# Supplementary Note: Side-Chain Preferences at a Helical Groove on an ArsR-Type Domain

The target is an HTH arsR-type domain-containing protein from Pontiella; the sequence shown may be one domain of it. ArsR-type domains are helix-turn-helix folds best known from bacterial transcription repressors. The binder is an 84-residue minibinder. Everything here is calculated: the structures are models, and a score that a structure prediction model gives the interface, not a laboratory assay, decides how each variant fares.

Target sequence: MRLEMLSLLNGRPPMFVQAIGEQLGCSEDVASKQLQLLADGDFLSQERKGRFLFYSGMESDRLGCLVLEESLRDGADLGSIMKSLTAFTHERRILIVRELAKGARVFEELCGATGISLDAMKRHLRKLEGRGFVERRDGCWHGIARKDRLGKDLLRIVLD

Starting binder sequence: MDEEREEFRRAHNEAVEAALRFIEELIEEVREMRHVSRANRFILRIILFALPEFFEDIRDEDDLEEARELLQLAAEVRRDLQEG

## The site and the starting interface

The site is a largely helical surface with a nonpolar centre, including target residues L63, G64, L68, L78, M82, L85 and I157. Charged groups surround it: D40, D42 and D61 on one side, and R93, K127 and R131 on another. The target's N-terminal residues, M1 to L6, form a further edge.

Binder helix 2 fills the centre, with F42, I43, I46 and I47 against nonpolar target residues. Helix 1 lies near the N-terminus and D40, and helix 3 runs past M82 towards H90. Each variant below is compared with the parent sequence, the best design so far.

## The acidic edge and the N-terminal patch

The first variant carries R45Y in helix 2 and E76A in helix 3. Computed binding goes down sharply, and the parent sequence stays as it is. In the parent, R45 forms a salt bridge with target D61 and its side chain hydrogen-bonds to the backbone of D42 and F43, while E76 pairs with K127 and R131. The model finds no dependable placement for the variant. Both mutations remove a charge that has an opposite partner on the target, a likely cost, but their effects cannot be separated.

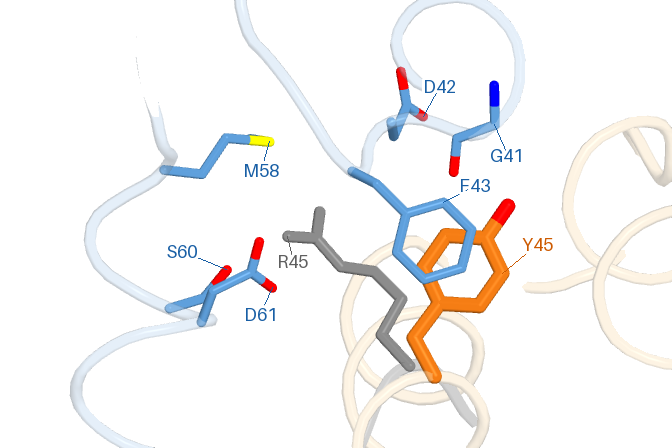
R45Y, with the variant laid onto the earlier design's pose: old side chain gray, new one orange, and target residues including D42, F43 and D61 blue. The close-ups each come from a single predicted structure, whose polar contacts are dashed; some don't hold up in repeat predictions, and the text doesn't count them.

F49L and P52A, both in helix 2, come next. Predicted binding is stronger, and both mutations join the parent sequence. F49 touches target L3, L6 and C65; L49 instead lies against D61 and G64, and A52 keeps the contact with L3. Elsewhere, N40 gains a hydrogen bond to the backbone of F88, and the backbones of E83 and G84 gain bonds to H90 and R92. A smaller nonpolar side chain evidently suits position 49 in the model, though the contacts do not show which mutation helps.

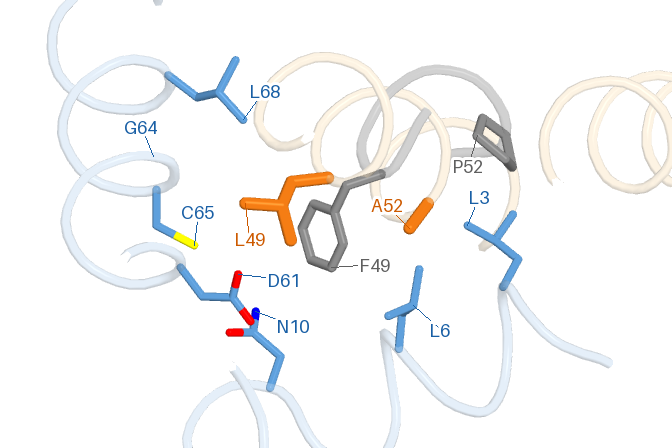
F49L and P52A, near target residues L3, L6, D61, G64 and C65.

The next variant combines R45A and F54V, again in helix 2. It is predicted to impair binding severely, so neither mutation is kept. R45 holds its salt bridge with D61 and touches F43, while F54 rests against L78. No reliable pose emerges for the variant. Alanine has no charge to offer D61, which probably contributes, but the trimmed F54 may matter too.

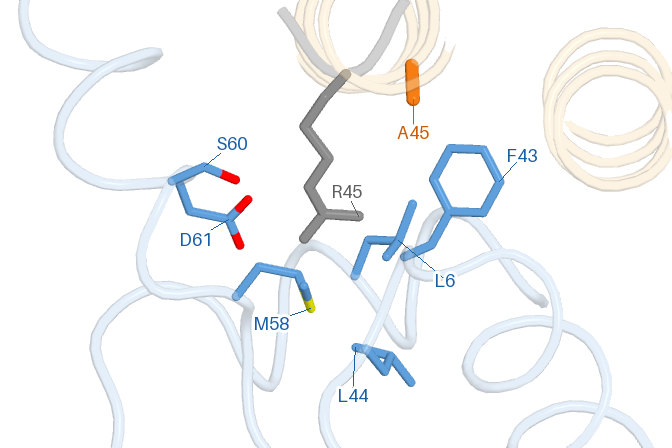
R45A, with the variant laid onto the earlier design's pose, near target residues F43, S60 and D61.

E24P in helix 1 is then paired with R45K in helix 2. Computed binding again falls by a large margin, and the parent sequence is retained. E24 touches R2, whereas P24 has no lasting target contact. K45 still reaches F43 and hydrogen-bonds to the backbone of G41, but the salt bridge with D61 is gone. The binder also shifts, and S37 loses its backbone hydrogen bond to E91. Proline tends to disrupt a helix, so the lysine cannot be blamed alone.

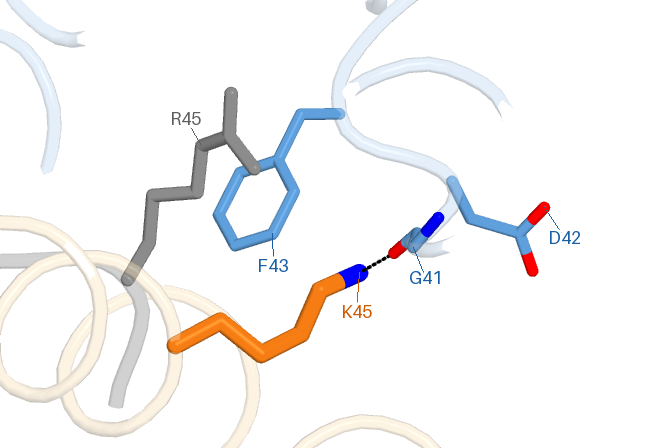
R45K, with the old binder laid onto the new pose, near target residues G41, D42 and F43.

## Helix 3 and the nonpolar centre

A52V in helix 2 is joined by L70F and E83K in helix 3. Predicted binding is weaker, and all three mutations are dropped. V52 touches R2 rather than L3, and F70 keeps L78 and M82 while adding G79. At position 83, the glutamate's salt bridge with R123 and its backbone hydrogen bond to H90 disappear, leaving K83 only marginally in contact with H90. A positive lysine cannot pair with R123, a plausible cost, although the other two mutations are not cleared.

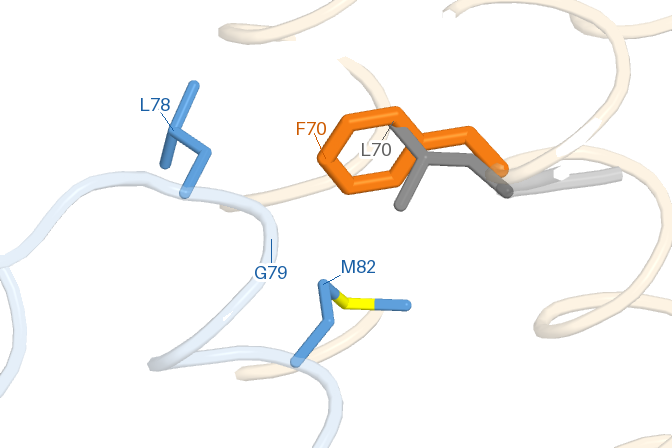
L70F, with the old binder laid onto the new pose, near target residues L78, G79 and M82.

R41K, F42W and F54M all fall in helix 2. Computed binding is essentially unchanged, and the parent sequence stays. K41 keeps the salt bridge with D42 but loses a hydrogen bond to the backbone of G41. W42 still meets S60, L63 and I157, though not G64, and M54 still rests against L78. Each replacement preserves the general character of the original, which may be why the set is tolerated.

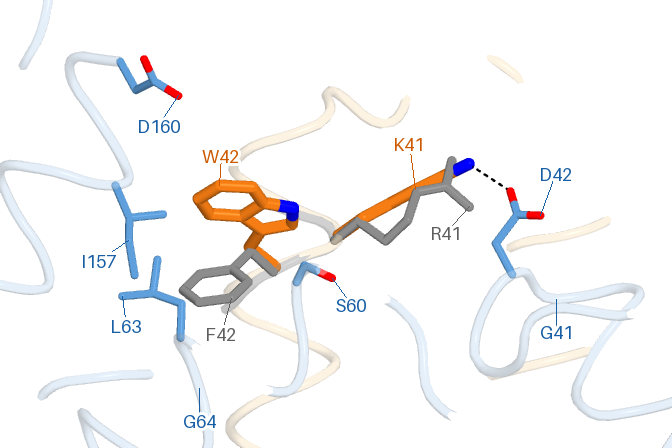
F42W and R41K, near target residues D42, S60, L63, G64 and I157.

I43H and F54M in helix 2 accompany D80Q in helix 3. This variant is predicted to impair binding, and the parent sequence is not changed. H43 touches L63 and L85 where I43 meets L85 and F88, and M54 keeps L78. D80 loses its salt bridges with R93 and K127 and its bonds to T89 and H90; Q80 has only a hydrogen bond to R131. The pose moves, and S37 releases E91. Loss of the negative charge at position 80 is a reasonable suspect, but H43 also puts a more polar ring in a nonpolar patch.

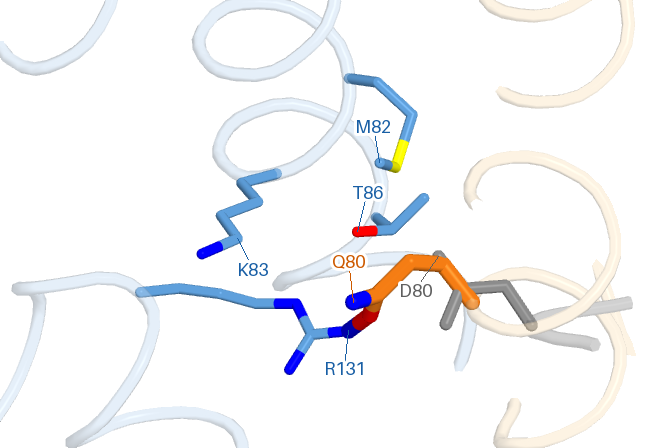
D80Q, with the old binder laid onto the new pose, near target residues M82, K83, T86 and R131.

## The H90 corner and the N-terminal edge

N40Y at the start of helix 2 comes with L73W in helix 3. Computed binding goes up, and both mutations are carried forward. N40 touches E91 and I94 and hydrogen-bonds to the backbone of F88 and T89; Y40 keeps the bond to T89 and adds contact with T89 and H90. W73 extends the contact with M82 to L78, G79, K83 and T86. E24 also gains hydrogen bonds around M1 and R2, while R41 loses its salt bridge with D42. Larger aromatic surfaces plausibly help here, but the two mutations are not separated.

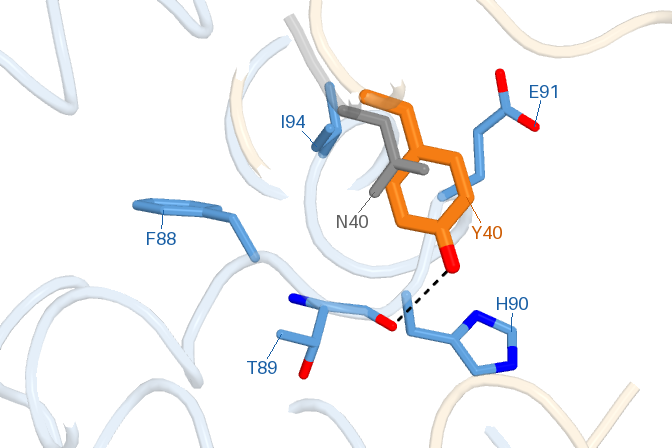
N40Y, near target residues T89, H90, E91 and I94.

L20F in helix 1 and D60R at the far end of helix 2 are tested together. Predicted binding barely moves, and the parent sequence remains in place. Both L20 and F20 rest against L3, and neither D60 nor R60 has a lasting target contact. Two mutations that leave their own contacts so little altered would be expected to have little effect.

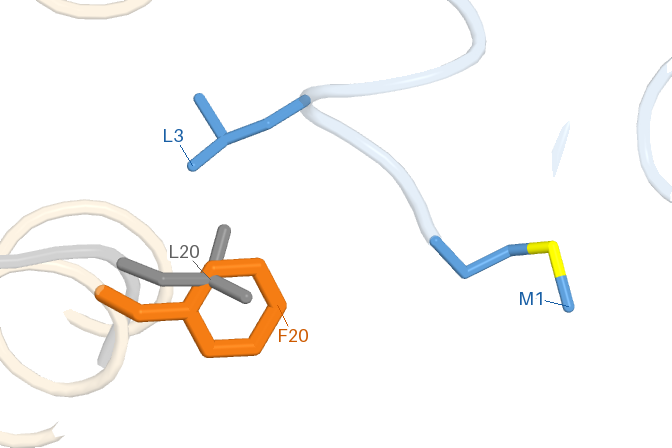
L20F, near target residues M1 and L3.

E24Y in helix 1 and L49H in helix 2 follow. Predicted binding weakens, and neither is adopted. Y24 touches R2 but gives up the glutamate's salt bridge with R2 and its hydrogen bonds to the backbone of M1, R2 and L3. H49 stays by D61 and adds C65. The contacts do not settle the cause; a more polar ring at position 49, beside a largely nonpolar patch, is one possible cost.

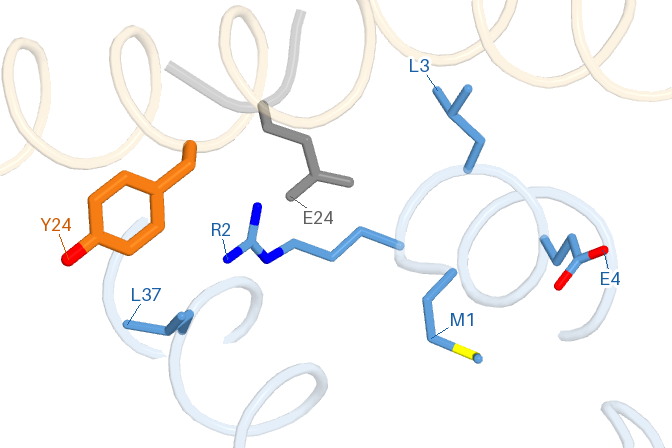
E24Y, near target residues M1, R2, L3 and L37.

Y40D in helix 2 is combined with E69D in helix 3. Computed binding collapses, and the parent sequence is kept. Y40 contacts T89, H90, E91 and I94, while E69 touches L78 and hydrogen-bonds to the backbone of G79. The model gives the variant no trustworthy pose. Losing the broad aromatic surface at position 40 is a likely contributor, though E69D is not excluded.

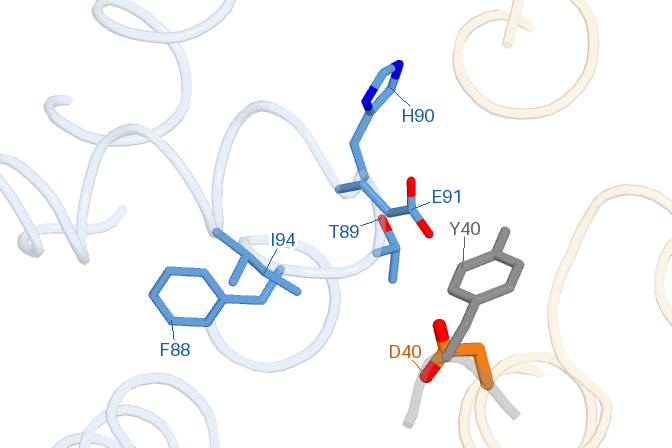
Y40D, near target residues T89, H90, E91 and I94.

## Charge pairs on helices 2 and 3

R45K returns, this time with D80H in helix 3. It is predicted to impair binding severely, so the parent sequence stands. R45 pairs with D61, and D80 pairs with R93 and K127 while hydrogen-bonding to T89. The variant has no convincing placement. Histidine lacks aspartate's negative charge, a probable loss opposite two basic residues, but the result cannot be divided between the two positions.

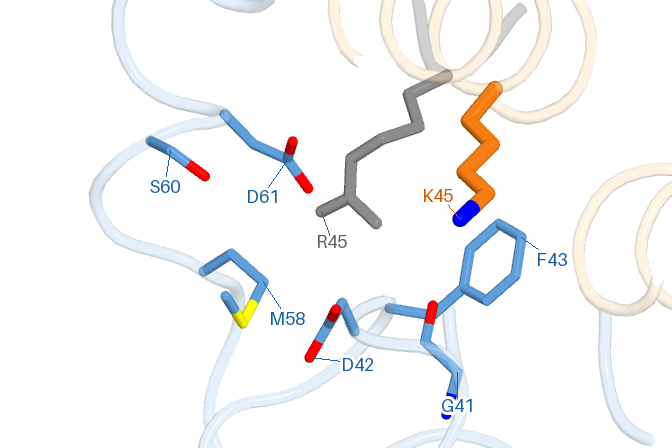
R45K, with the variant laid onto the earlier design's pose, near target residues D42, F43 and D61.

Y40A is paired with D80E. Computed binding again drops steeply, and both mutations are discarded. A40 makes only slight contact with E91 and I94. E80, by contrast, keeps the hydrogen bond to T89 and the salt bridges with R93 and K127. The small alanine is therefore the likelier problem, but E24 also loses bonds to M1 and R2, and neither mutation is tested alone.

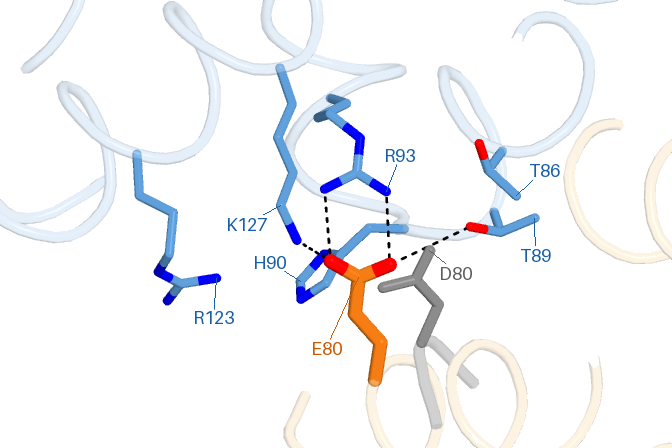
D80E, near target residues T89, H90, R93 and K127.

## The helix 2 tail and the helix 1 face

L51M, F54M and E56G all lie in the second half of helix 2. Computed binding holds steady, and the parent sequence is unchanged. M51 still meets M82. M54 keeps L78 but loses L72, D77 and I81, and G56 exchanges contact with S7 for a slight one with R2. Methionine is also nonpolar, which fits the tolerance at positions 51 and 54.

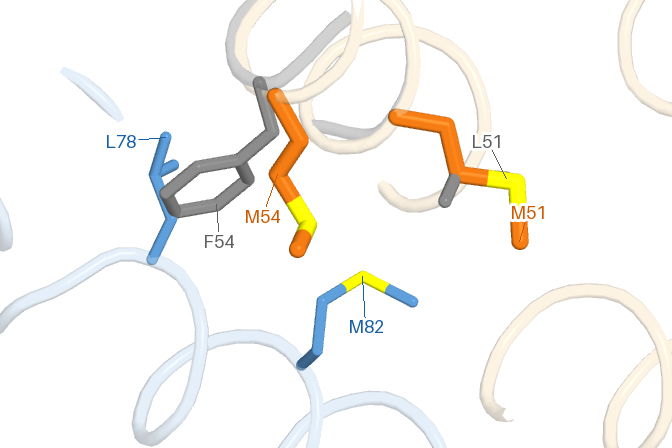
F54M and L51M, with the old binder laid onto the new pose, near target residues L78 and M82.

E24R and R31K in helix 1 are joined by E83D at the end of helix 3. The variant is predicted to improve binding, and all three mutations enter the parent sequence. R24 gives up the contacts with M1, R2 and L3 for slight ones with L37 and D40. K31 gains a salt bridge with D42 and a hydrogen bond to the backbone of D40. D83 exchanges a salt bridge with R123 for contact and a hydrogen bond with H90. Positive K31 suits the acidic edge, a plausible part of the gain, but no single mutation can be credited.

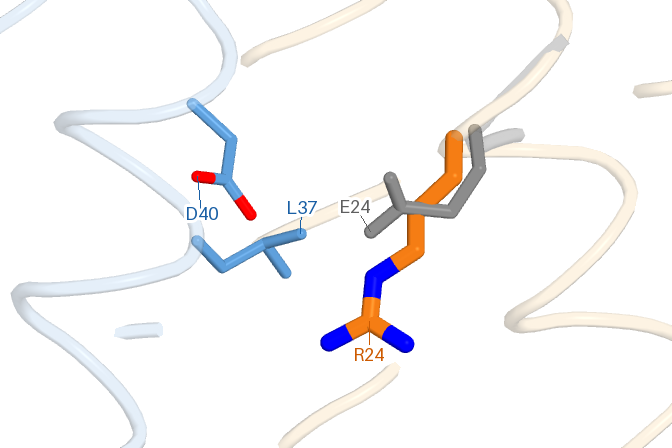
E24R, with the old binder laid onto the new pose, near target residues L37 and D40.

## The final design

This last variant is the overall best. It carries E24R, R31K, N40Y, F49L, P52A, L73W and E83D, and its computed binding is far stronger than that of the starting design.

Final binder sequence: MDEEREEFRRAHNEAVEAALRFIRELIEEVKEMRHVSRAYRFILRIILLALAEFFEDIRDEDDLEEARELLQWAAEVRRDLQDG

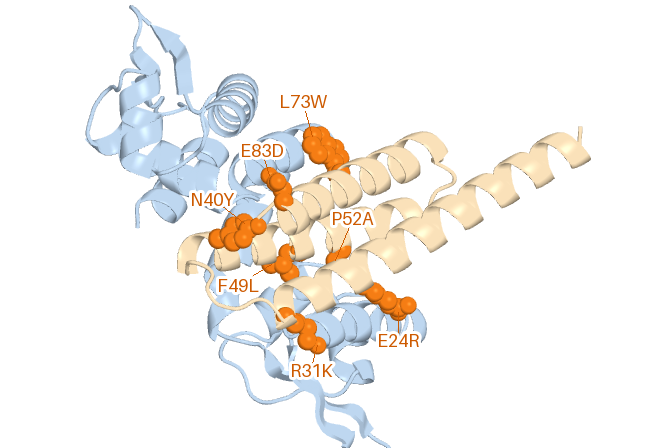
The whole final complex, with the target pale blue, the binder pale orange, and side chains that differ from the start shown as orange spheres.

## What this target wants from a binder

The predictions favor a nonpolar helix 2 in the central groove. F42, I43, I46 and I47 supply that surface, and L49 suits it as well. Tryptophan at 42 and methionine at 51 or 54 appear tolerable; histidine at 43 or 49 appears only in weaker variants.

At the acidic edge, the predictions favor keeping R45, which pairs with D61. Tyrosine, alanine and lysine there all accompany large losses, though always beside another mutation. K31, facing D42, belongs to the best design.

Near H90, a broad aromatic residue at position 40 is favored over asparagine, aspartate or alanine, and W73 accompanies Y40 in the gain. An acid at position 80 faces R93 and K127; glutamine and histidine there occur only in weaker variants, while glutamate keeps the contacts but is untested alone. At position 83, aspartate appears in a stronger variant and lysine in a weaker one.

Position 24 is less clear: arginine arrives with a gain, and proline and tyrosine with losses, always in company. The safest course the predictions suggest is to keep the centre nonpolar, match charges at both edges, and avoid shrinking Y40 or replacing R45.